# Shaping a minibinder for an IrrE N-terminal-like domain-containing protein

The target is an IrrE N-terminal-like domain-containing protein from Pseudomonadota.

Target sequence: MNIQSIDRSKWSEPTALGFSRGEVSAFASNIATKLGYAPGEALEPLVERLGGVIEYGDDMDQSESGSIRIFPGGFKIYISMDTSPLRDRFTTAHELGHYVLHYLYANQHRNANIQYLRAQRYGSGPAENEANWFAAAFLMPGDKFRAKFDEFKDSSNRDLRLADFFKVSQQAASIRAKSLSLE

Starting binder: MEEEDIFFIDGKEIEATIFFVEILNEEEKILWAFDKDGNFYRVEAYKVKEGYKAVKAYIYYINR

Here is the predicted structure of the unmutated complex.
């Protein structure tokens, strides 16, 4: 006899909206502005303001829980304790991408009627791409990134200065510059 | 679609543009909104004739 968890049978997985990278980037930048999120600002207070909780722990069971669990009125983001602060920031923004795109937007604009949503910590596919694009553009909004790129473009350590301003890795800043056709 | 409405929060009328809605039950919603000054509102509210009456609200005032 197979015993299945009722919690697992209730949880939907993220479904891609089918947006292009550019569309997600513009949307994420617009959302950051509406939320009053400034580059480099801590994400934990923002998550709390949105009704969410961040849980840190090395004991998270990936086979039975995703990196985010969303339910009516709230959500929980799970962050591994063996990571770095900058990686944690990107992971948090990625999970906010699932909350905003694959739960809020999907329900309001696609009639998805999702009550419970979870995303796997190491998932792949189009919905994960959208969440990554959301995270990059949320942390590094296009207009502000272009302005700082222009300010630092003649600096010998441009990517380091961009990374420091936006509180992202140098690799993330370099990828963002390429995605915006700045280099 | 974004929609302007009036929120009644602690006896004050706040005009704001709603950009996300979550339905909690038959009467209550959680609304994400911003006003023309850029302040963000997350409001647990129910519909009344003139807008939404807050049960709980979080207001994030943006320094300009």
């Amino acid at each position: 006899m197979n015993i299945q968890s009722i919690d697992r049978s209730k949880w939907s997985e993220p479904t891609a909206l089918g947006f292009s990278r550019g569309e997600v980037s513009a949307f994420a930048s617009n959302i950051a502005t509406k939320l009053g999120y400034a580059p480099g600002e801590a994400l934990e207070p923002l998550v709390e303001r949105l009704g969410g909780v961040i849980e840190y722990g090395d004991d998270m069971d990936q086979s039975e829980s995703g990196s985010i669990r969303i339910f009516p009125g709230g959500f929980k983001i799970y962050i591994s304790m063996d990571t770095s602060p900058l990686r944690d920031r990107f992971t948090t923004a990625h999970e906010l991408g699932h909350y905003v795109l694959h739960y809020l937007y999907a329900n309001q604009h696609r009639n998805a009627n999702i009550q419970y949503l979870r995303a796997q910590r190491y998932g792949s596919g189009p919905a994960e791409n959208e969440a990554n694009w959301f995270a990059a553009a949320f942390l590094m909004p296009g207009d502000k990134f272009r302005a700082k790129f222009d300010e630092f473009k003649d600096s010998s350590n441009r990517d380091l200065r961009l990374a420091d301003f936006f509180k992202v890795s140098q690799q993330a800043a370099s990828i963002r510059a390429k995605s915006l056709s700045l280099e | 679609m974004e929609e302007e409405d009036i929120f009644f929060i602690d006896g004050k009328e706040i005009e704001a543009t709603i950009f996300f809605v979550e339905i909690l039950n038959e009467e209550e919603k959680i609304l994400w909104a911003f006003d023309k000054d850029g302040n963000f509102y997350r409001v647990e509210a129910y519909k009344v004739k003139e807008g939404y009456k807050a049960v709980k609200a979080y207001i994030y005032y943006i320094n300009r």

All structures and binding effects here are computed predictions, and experiments might show something different.

## The binder's strands and the target's Leu35 and Leu50

With phenylalanine 40 to tryptophan and tyrosine 58 to aspartate, would the starting binder hold the target more firmly?

Prediction: No, far less firmly. In the starting design, our initial template, Phe40 rests on the target's Leu35 and Leu50, and Tyr58 on its Arg49. The mutant has no reliable pose. Tryptophan may crowd the leucines, but either replacement could be responsible.

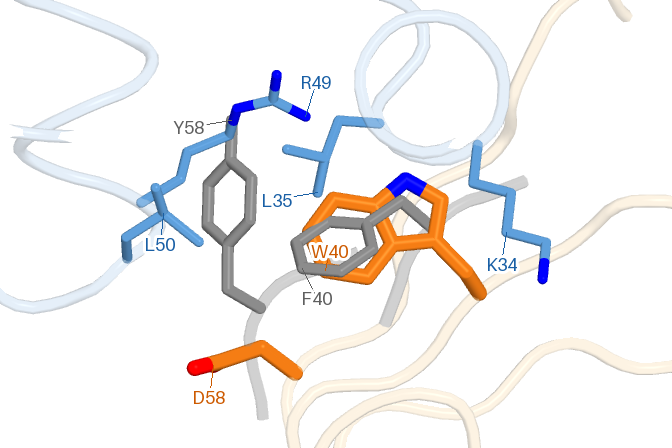
Phenylalanine 40 to tryptophan and tyrosine 58 to aspartate, with old side chains gray, new ones orange, and target residues including Leu35, Arg49 and Leu50 blue. Here and below, any dashes link polar atoms that lie close in one sampled model; the discussion ignores those that don't recur across predictions.

What word describes the binding effect of phenylalanine 19 to glutamine, valine 21 to histidine and phenylalanine 40 to aspartate?

Prediction: Decline. The template's Phe19 covers target Ile31 and Lys34, while its Val21 backbone hydrogen-bonds to target Gln108. The mutant's placement is uncertain, possibly because polar groups replace two rings that covered nonpolar surface.

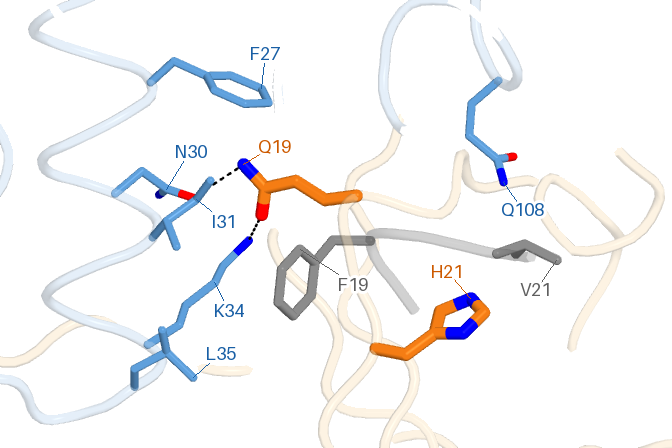
Phenylalanine 19 to glutamine and valine 21 to histidine, near target Ile31, Lys34 and Gln108.

Does the arginine 42 to glutamine mutant outperform the template?

Prediction: No, it falls far short. Arg42, on the binder's fourth strand, touches target Leu50 and hydrogen-bonds to its backbone. This replacement alone leaves no dependable pose, suggesting that shorter, neutral glutamine cannot reproduce that interaction.

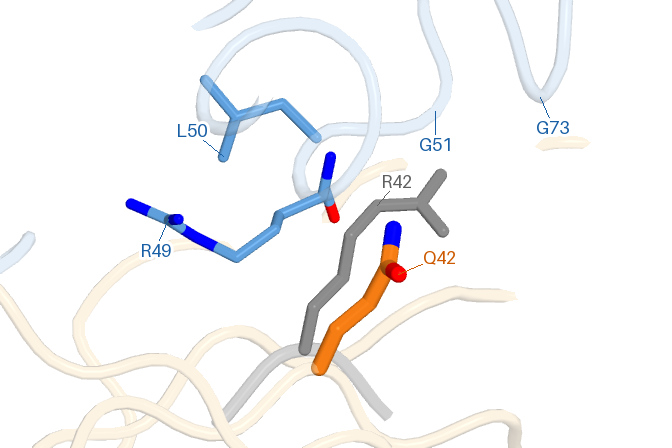
Arginine 42 to glutamine, overlaid on the template's pose by target Leu50, Gly51 and Gly73.

Would phenylalanine 34 to leucine with arginine 42 to leucine tighten the hold?

Prediction: No, it loosens greatly. The template's Phe34, on the third strand, lies against target Lys34. The mutant cannot be placed with confidence. A leucine side chain cannot supply Arg42's hydrogen bond, which may be explanation enough; the separate cost of losing Phe34 is unknown.

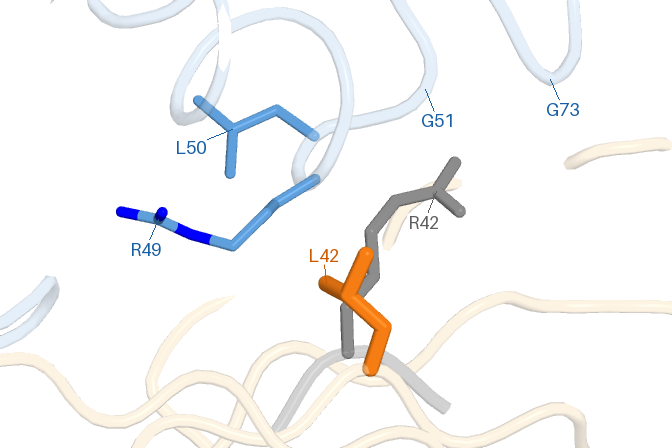
Arginine 42 to leucine, overlaid on the template's pose by target Arg49 and Leu50.

## Around the target's Ile31 and Leu104

In brief, what follows from phenylalanine 20 to leucine with tyrosine 58 to lysine?

Prediction: A large improvement, and this mutant becomes the template. On the second strand, Phe20 meets target Ile31, Val100, Leu104 and Tyr105; Leu20 keeps Ile31 and Leu104. On the fifth, Lys58 gives up tyrosine's contact with target Arg49.

The binder shifts, bringing its Phe19 against target Leu35, its Val21 against target Gln108, and its Glu22 into a hydrogen bond with target Tyr99. A smaller hydrophobic side chain may let the strand settle better, though neither replacement is tested alone.

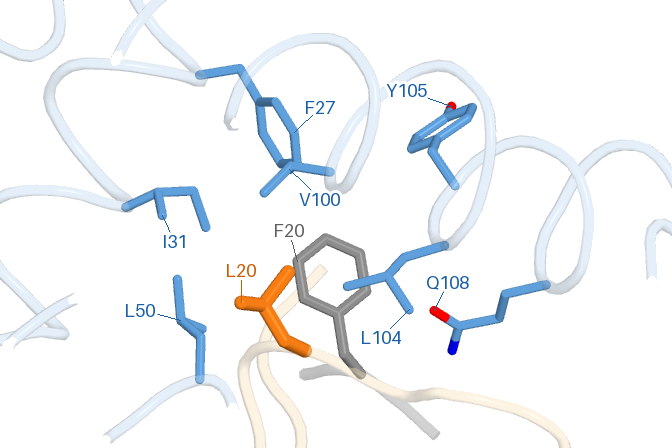
Phenylalanine 20 to leucine, among target Ile31, Val100, Leu104 and Tyr105.

Does phenylalanine 19 to isoleucine with isoleucine 23 to aspartate outperform this template?

Prediction: No, it does far worse. Binder Phe19 lies across target Lys34 and Leu35, whereas binder Ile23 only grazes target Asn107 and Gln108. No convincing pose emerges, and the lost ring, the added charge or both could be responsible.

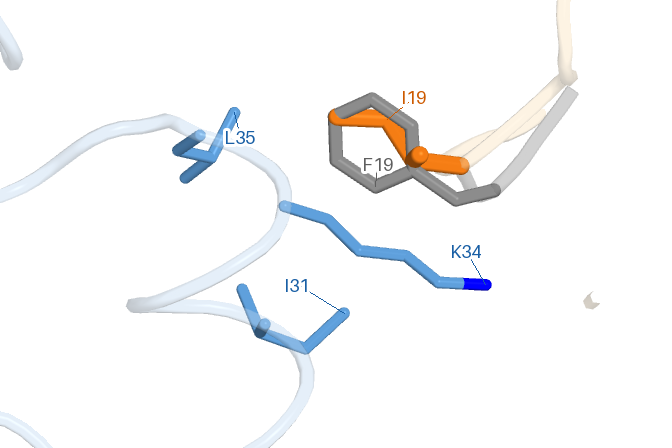
Phenylalanine 19 to isoleucine, beside target Ile31, Lys34 and Leu35.

Would tryptophan 32 to phenylalanine give a firmer hold?

Prediction: Yes, and the replacement is carried forward. Trp32, on the third strand, contacts target Leu50 and Leu104 and hydrogen-bonds to the target's Arg49 backbone. Phe32 keeps only Leu50, but binder Arg42 regains its hydrogen bond to that residue's backbone. The smaller ring may leave room for the arginine to seat itself.

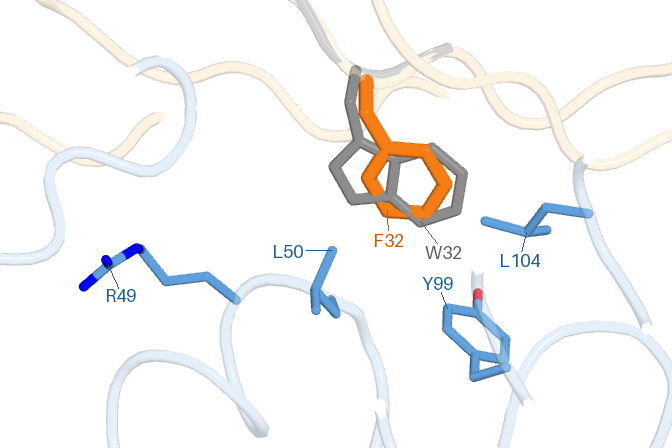
Tryptophan 32 to phenylalanine, near target Arg49, Leu50 and Leu104.

How would you sum up leucine 20 to serine, glutamate 22 to alanine and arginine 42 to tyrosine?

Prediction: A steep decline. The template's Leu20 sits among target Ile31, Val100 and Leu104. Its Glu22 hydrogen-bonds to the target's Tyr103 and Gly73 backbone, and its Arg42 to the target's Leu50 and Gly73 backbones. The mutant lacks a trustworthy pose, plausibly because hydrophobic packing and polar anchors go together.

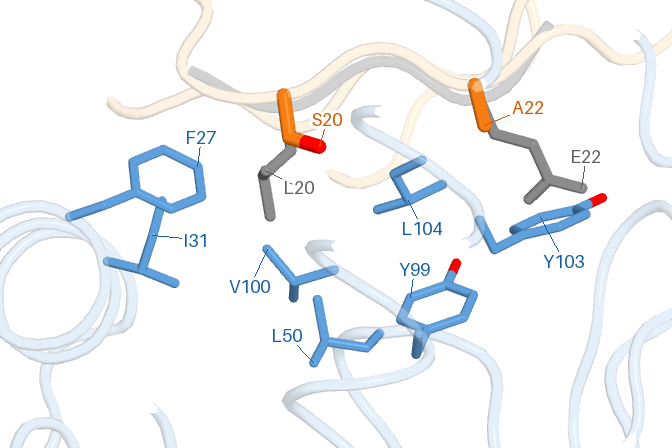
Leucine 20 to serine and glutamate 22 to alanine, overlaid on the template's pose by target Ile31, Tyr103 and Leu104.

## The target's Arg49 and the loops at Gly36 and Gly73

Does a mutant with aspartate 5 to serine, tyrosine 60 to threonine and tyrosine 61 to lysine outperform the template?

Prediction: Yes, and it becomes the template. Thr60 touches target Arg49 as tyrosine does, while binder positions 5 and 61 make no lasting contact before or after. Binder Arg64 gains a hydrogen bond to the target's Gly36 backbone. The contacts do not reveal which replacement helps.

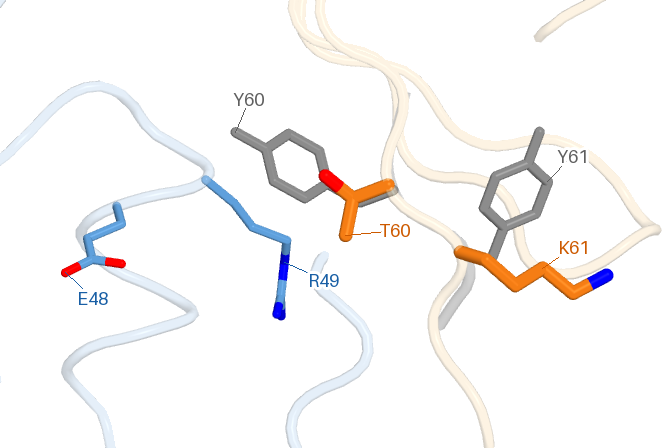
Tyrosine 60 to threonine and tyrosine 61 to lysine, with target Glu48 and Arg49.

Would glutamate 22 to valine, phenylalanine 40 to lysine and arginine 64 to leucine strengthen the hold?

Prediction: No, it weakens greatly. The mutant has no reliable placement. Valine cannot make Glu22's hydrogen bonds, nor leucine Arg64's bond to target Gly36. Lysine also puts positive charge where Phe40 meets target Leu35 and the positive Arg49. Any of these could contribute.

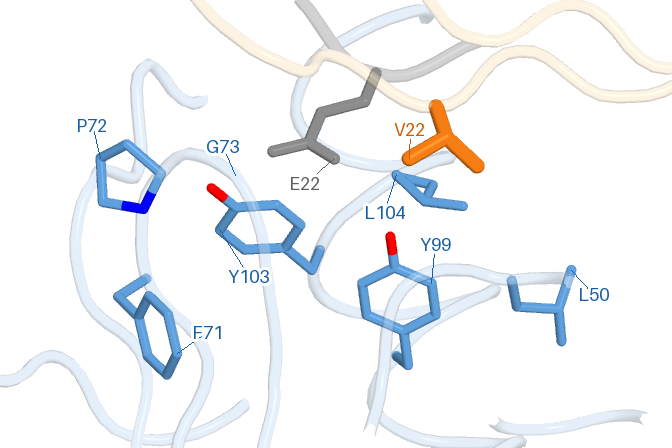
Glutamate 22 to valine, near target Gly73, Tyr99 and Tyr103.

What comes of phenylalanine 19 to glutamate with glutamate 22 to glutamine?

Prediction: Decline. Glu19 keeps target Lys34 but loses the ring's contacts with Ile31 and Leu35. Gln22 still rests on target Tyr103 and Leu104, but its hydrogen bonds move from Tyr103 and the Gly73 backbone to Tyr99 and the Pro72 backbone. Binder Glu2 also loses its salt bridge to target Lys34. Reduced hydrophobic cover may matter, but cannot be separated from these polar changes.

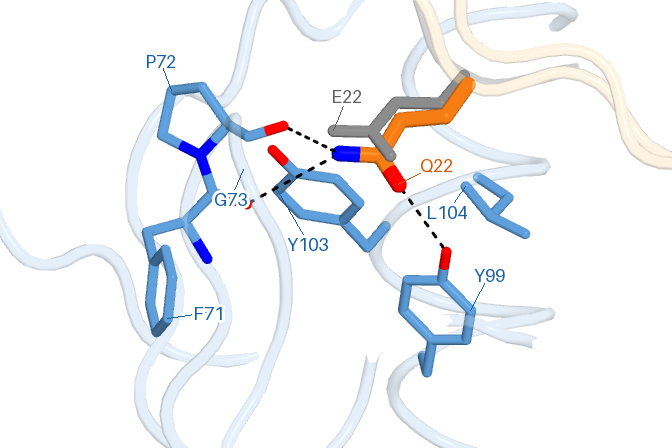
Glutamate 22 to glutamine, among target Pro72, Gly73, Tyr99 and Tyr103.

Does glutamate 2 to serine with phenylalanine 32 to isoleucine outperform the template?

Prediction: No, it trails by a wide margin. Glu2, in a binder loop, pairs with target Lys34, and Phe32 touches target Leu50. Neither new residue keeps a steady contact, and binder Arg64 loses its bond to target Gly36. Both the missing charge pair and the lost packing may contribute.

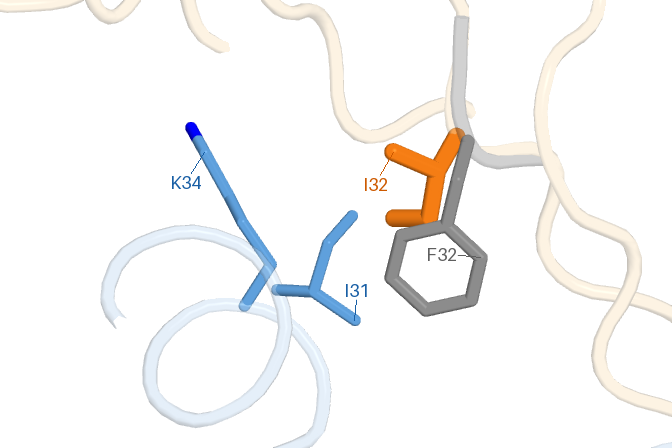
Phenylalanine 32 to isoleucine, with the template overlaid on the mutant's pose and target Ile31 and Lys34 drawn.

With lysine 29 to valine and threonine 60 to glutamate, would the binder hold on more firmly?

Prediction: No, less firmly. Binder position 29 has no stable contact either way. Glu60 keeps threonine's contact with target Arg49 and adds a salt bridge, but binder Arg64 loses its hydrogen bond to target Gly36. The new charge pair may not repay that loss and the cost of shedding water.

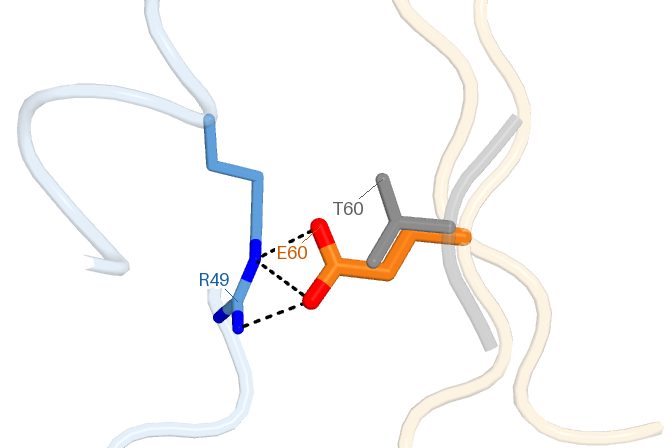
Threonine 60 to glutamate, beside target Arg49.

What word captures isoleucine 23 to tyrosine with isoleucine 30 to lysine?

Prediction: Decline. Tyr23 adds target Asn107 to isoleucine's contact with Gln108. Where Ile30 only brushes target Gly73, Lys30 hydrogen-bonds to the target's Leu50 and Gly73 backbones. Binder Arg42 loses those same bonds and moves to the backbones of target Glu48 and Arg49, while binder Glu22 loses its bond to target Tyr103. Lysine seems to compete for an occupied site, though its effect is not isolated.

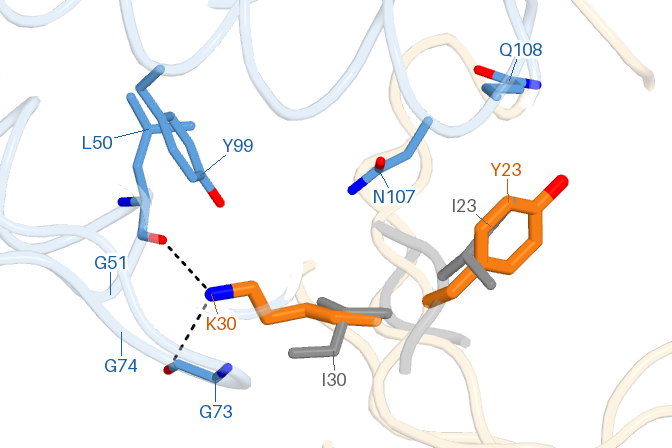
Isoleucine 23 to tyrosine and isoleucine 30 to lysine, near target Leu50, Gly73, Asn107 and Gln108.

Does the phenylalanine 32 to valine mutant outperform the template?

Prediction: No, it underperforms. Val32 still reaches target Leu50, but binder Met1 leaves target His109 and binder Arg64 loses its bond to target Gly36. Short, branched valine may support the overall fit less well than a phenyl ring.

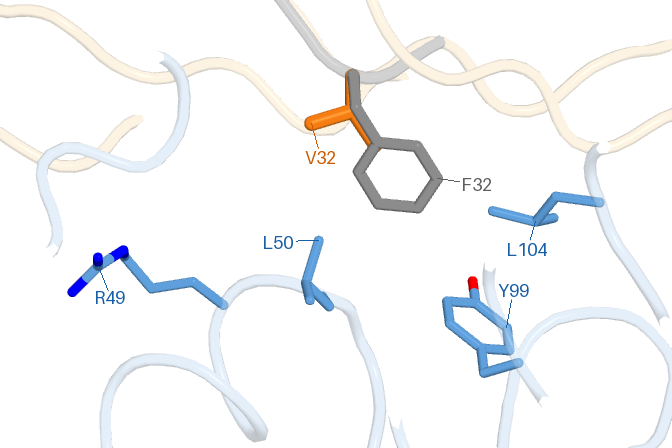
Phenylalanine 32 to valine, near target Leu50, Tyr99 and Leu104.

## The whole interface

The best design is predicted to bind far better than the start. It carries aspartate 5 to serine, phenylalanine 20 to leucine, tryptophan 32 to phenylalanine, tyrosine 58 to lysine, tyrosine 60 to threonine and tyrosine 61 to lysine.

Best binder: MEEESIFFIDGKEIEATIFLVEILNEEEKILFAFDKDGNFYRVEAYKVKEGYKAVKAKITKINR

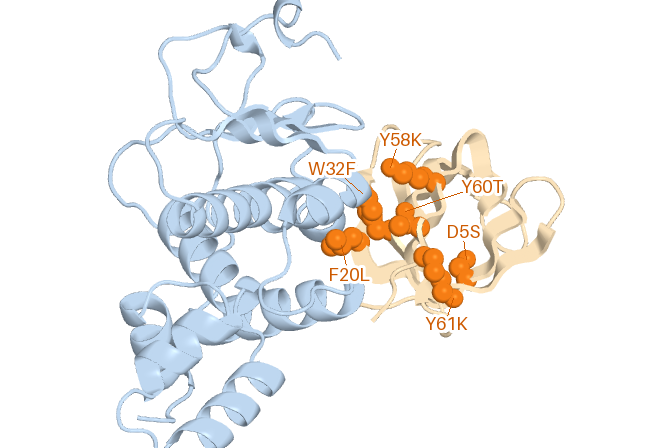
The final complex, with the target pale blue, the binder pale orange and side chains that differ from the start as orange spheres.

The predictions favor a hydrophobic binder face against the target's helices: Phe19 and Phe40 over target Leu35, Leu20 among target Ile31, Val100 and Leu104, and Phe32 on target Leu50. Around it they favor polar anchors: Arg42 to the target's Leu50 and Gly73 backbones, Glu22 to its Gly73 and Tyr103, Glu2 to its Lys34, and Arg64 to its Gly36.

The evidence is cleanest at binder position 32, where phenylalanine beats both tryptophan and valine, and at 42, where arginine far outdoes glutamine. The other preferences rest on combined replacements. The predictions discourage putting polar or charged groups at 19, 20 or 40, removing the anchors, or adding contacts that displace existing hydrogen bonds.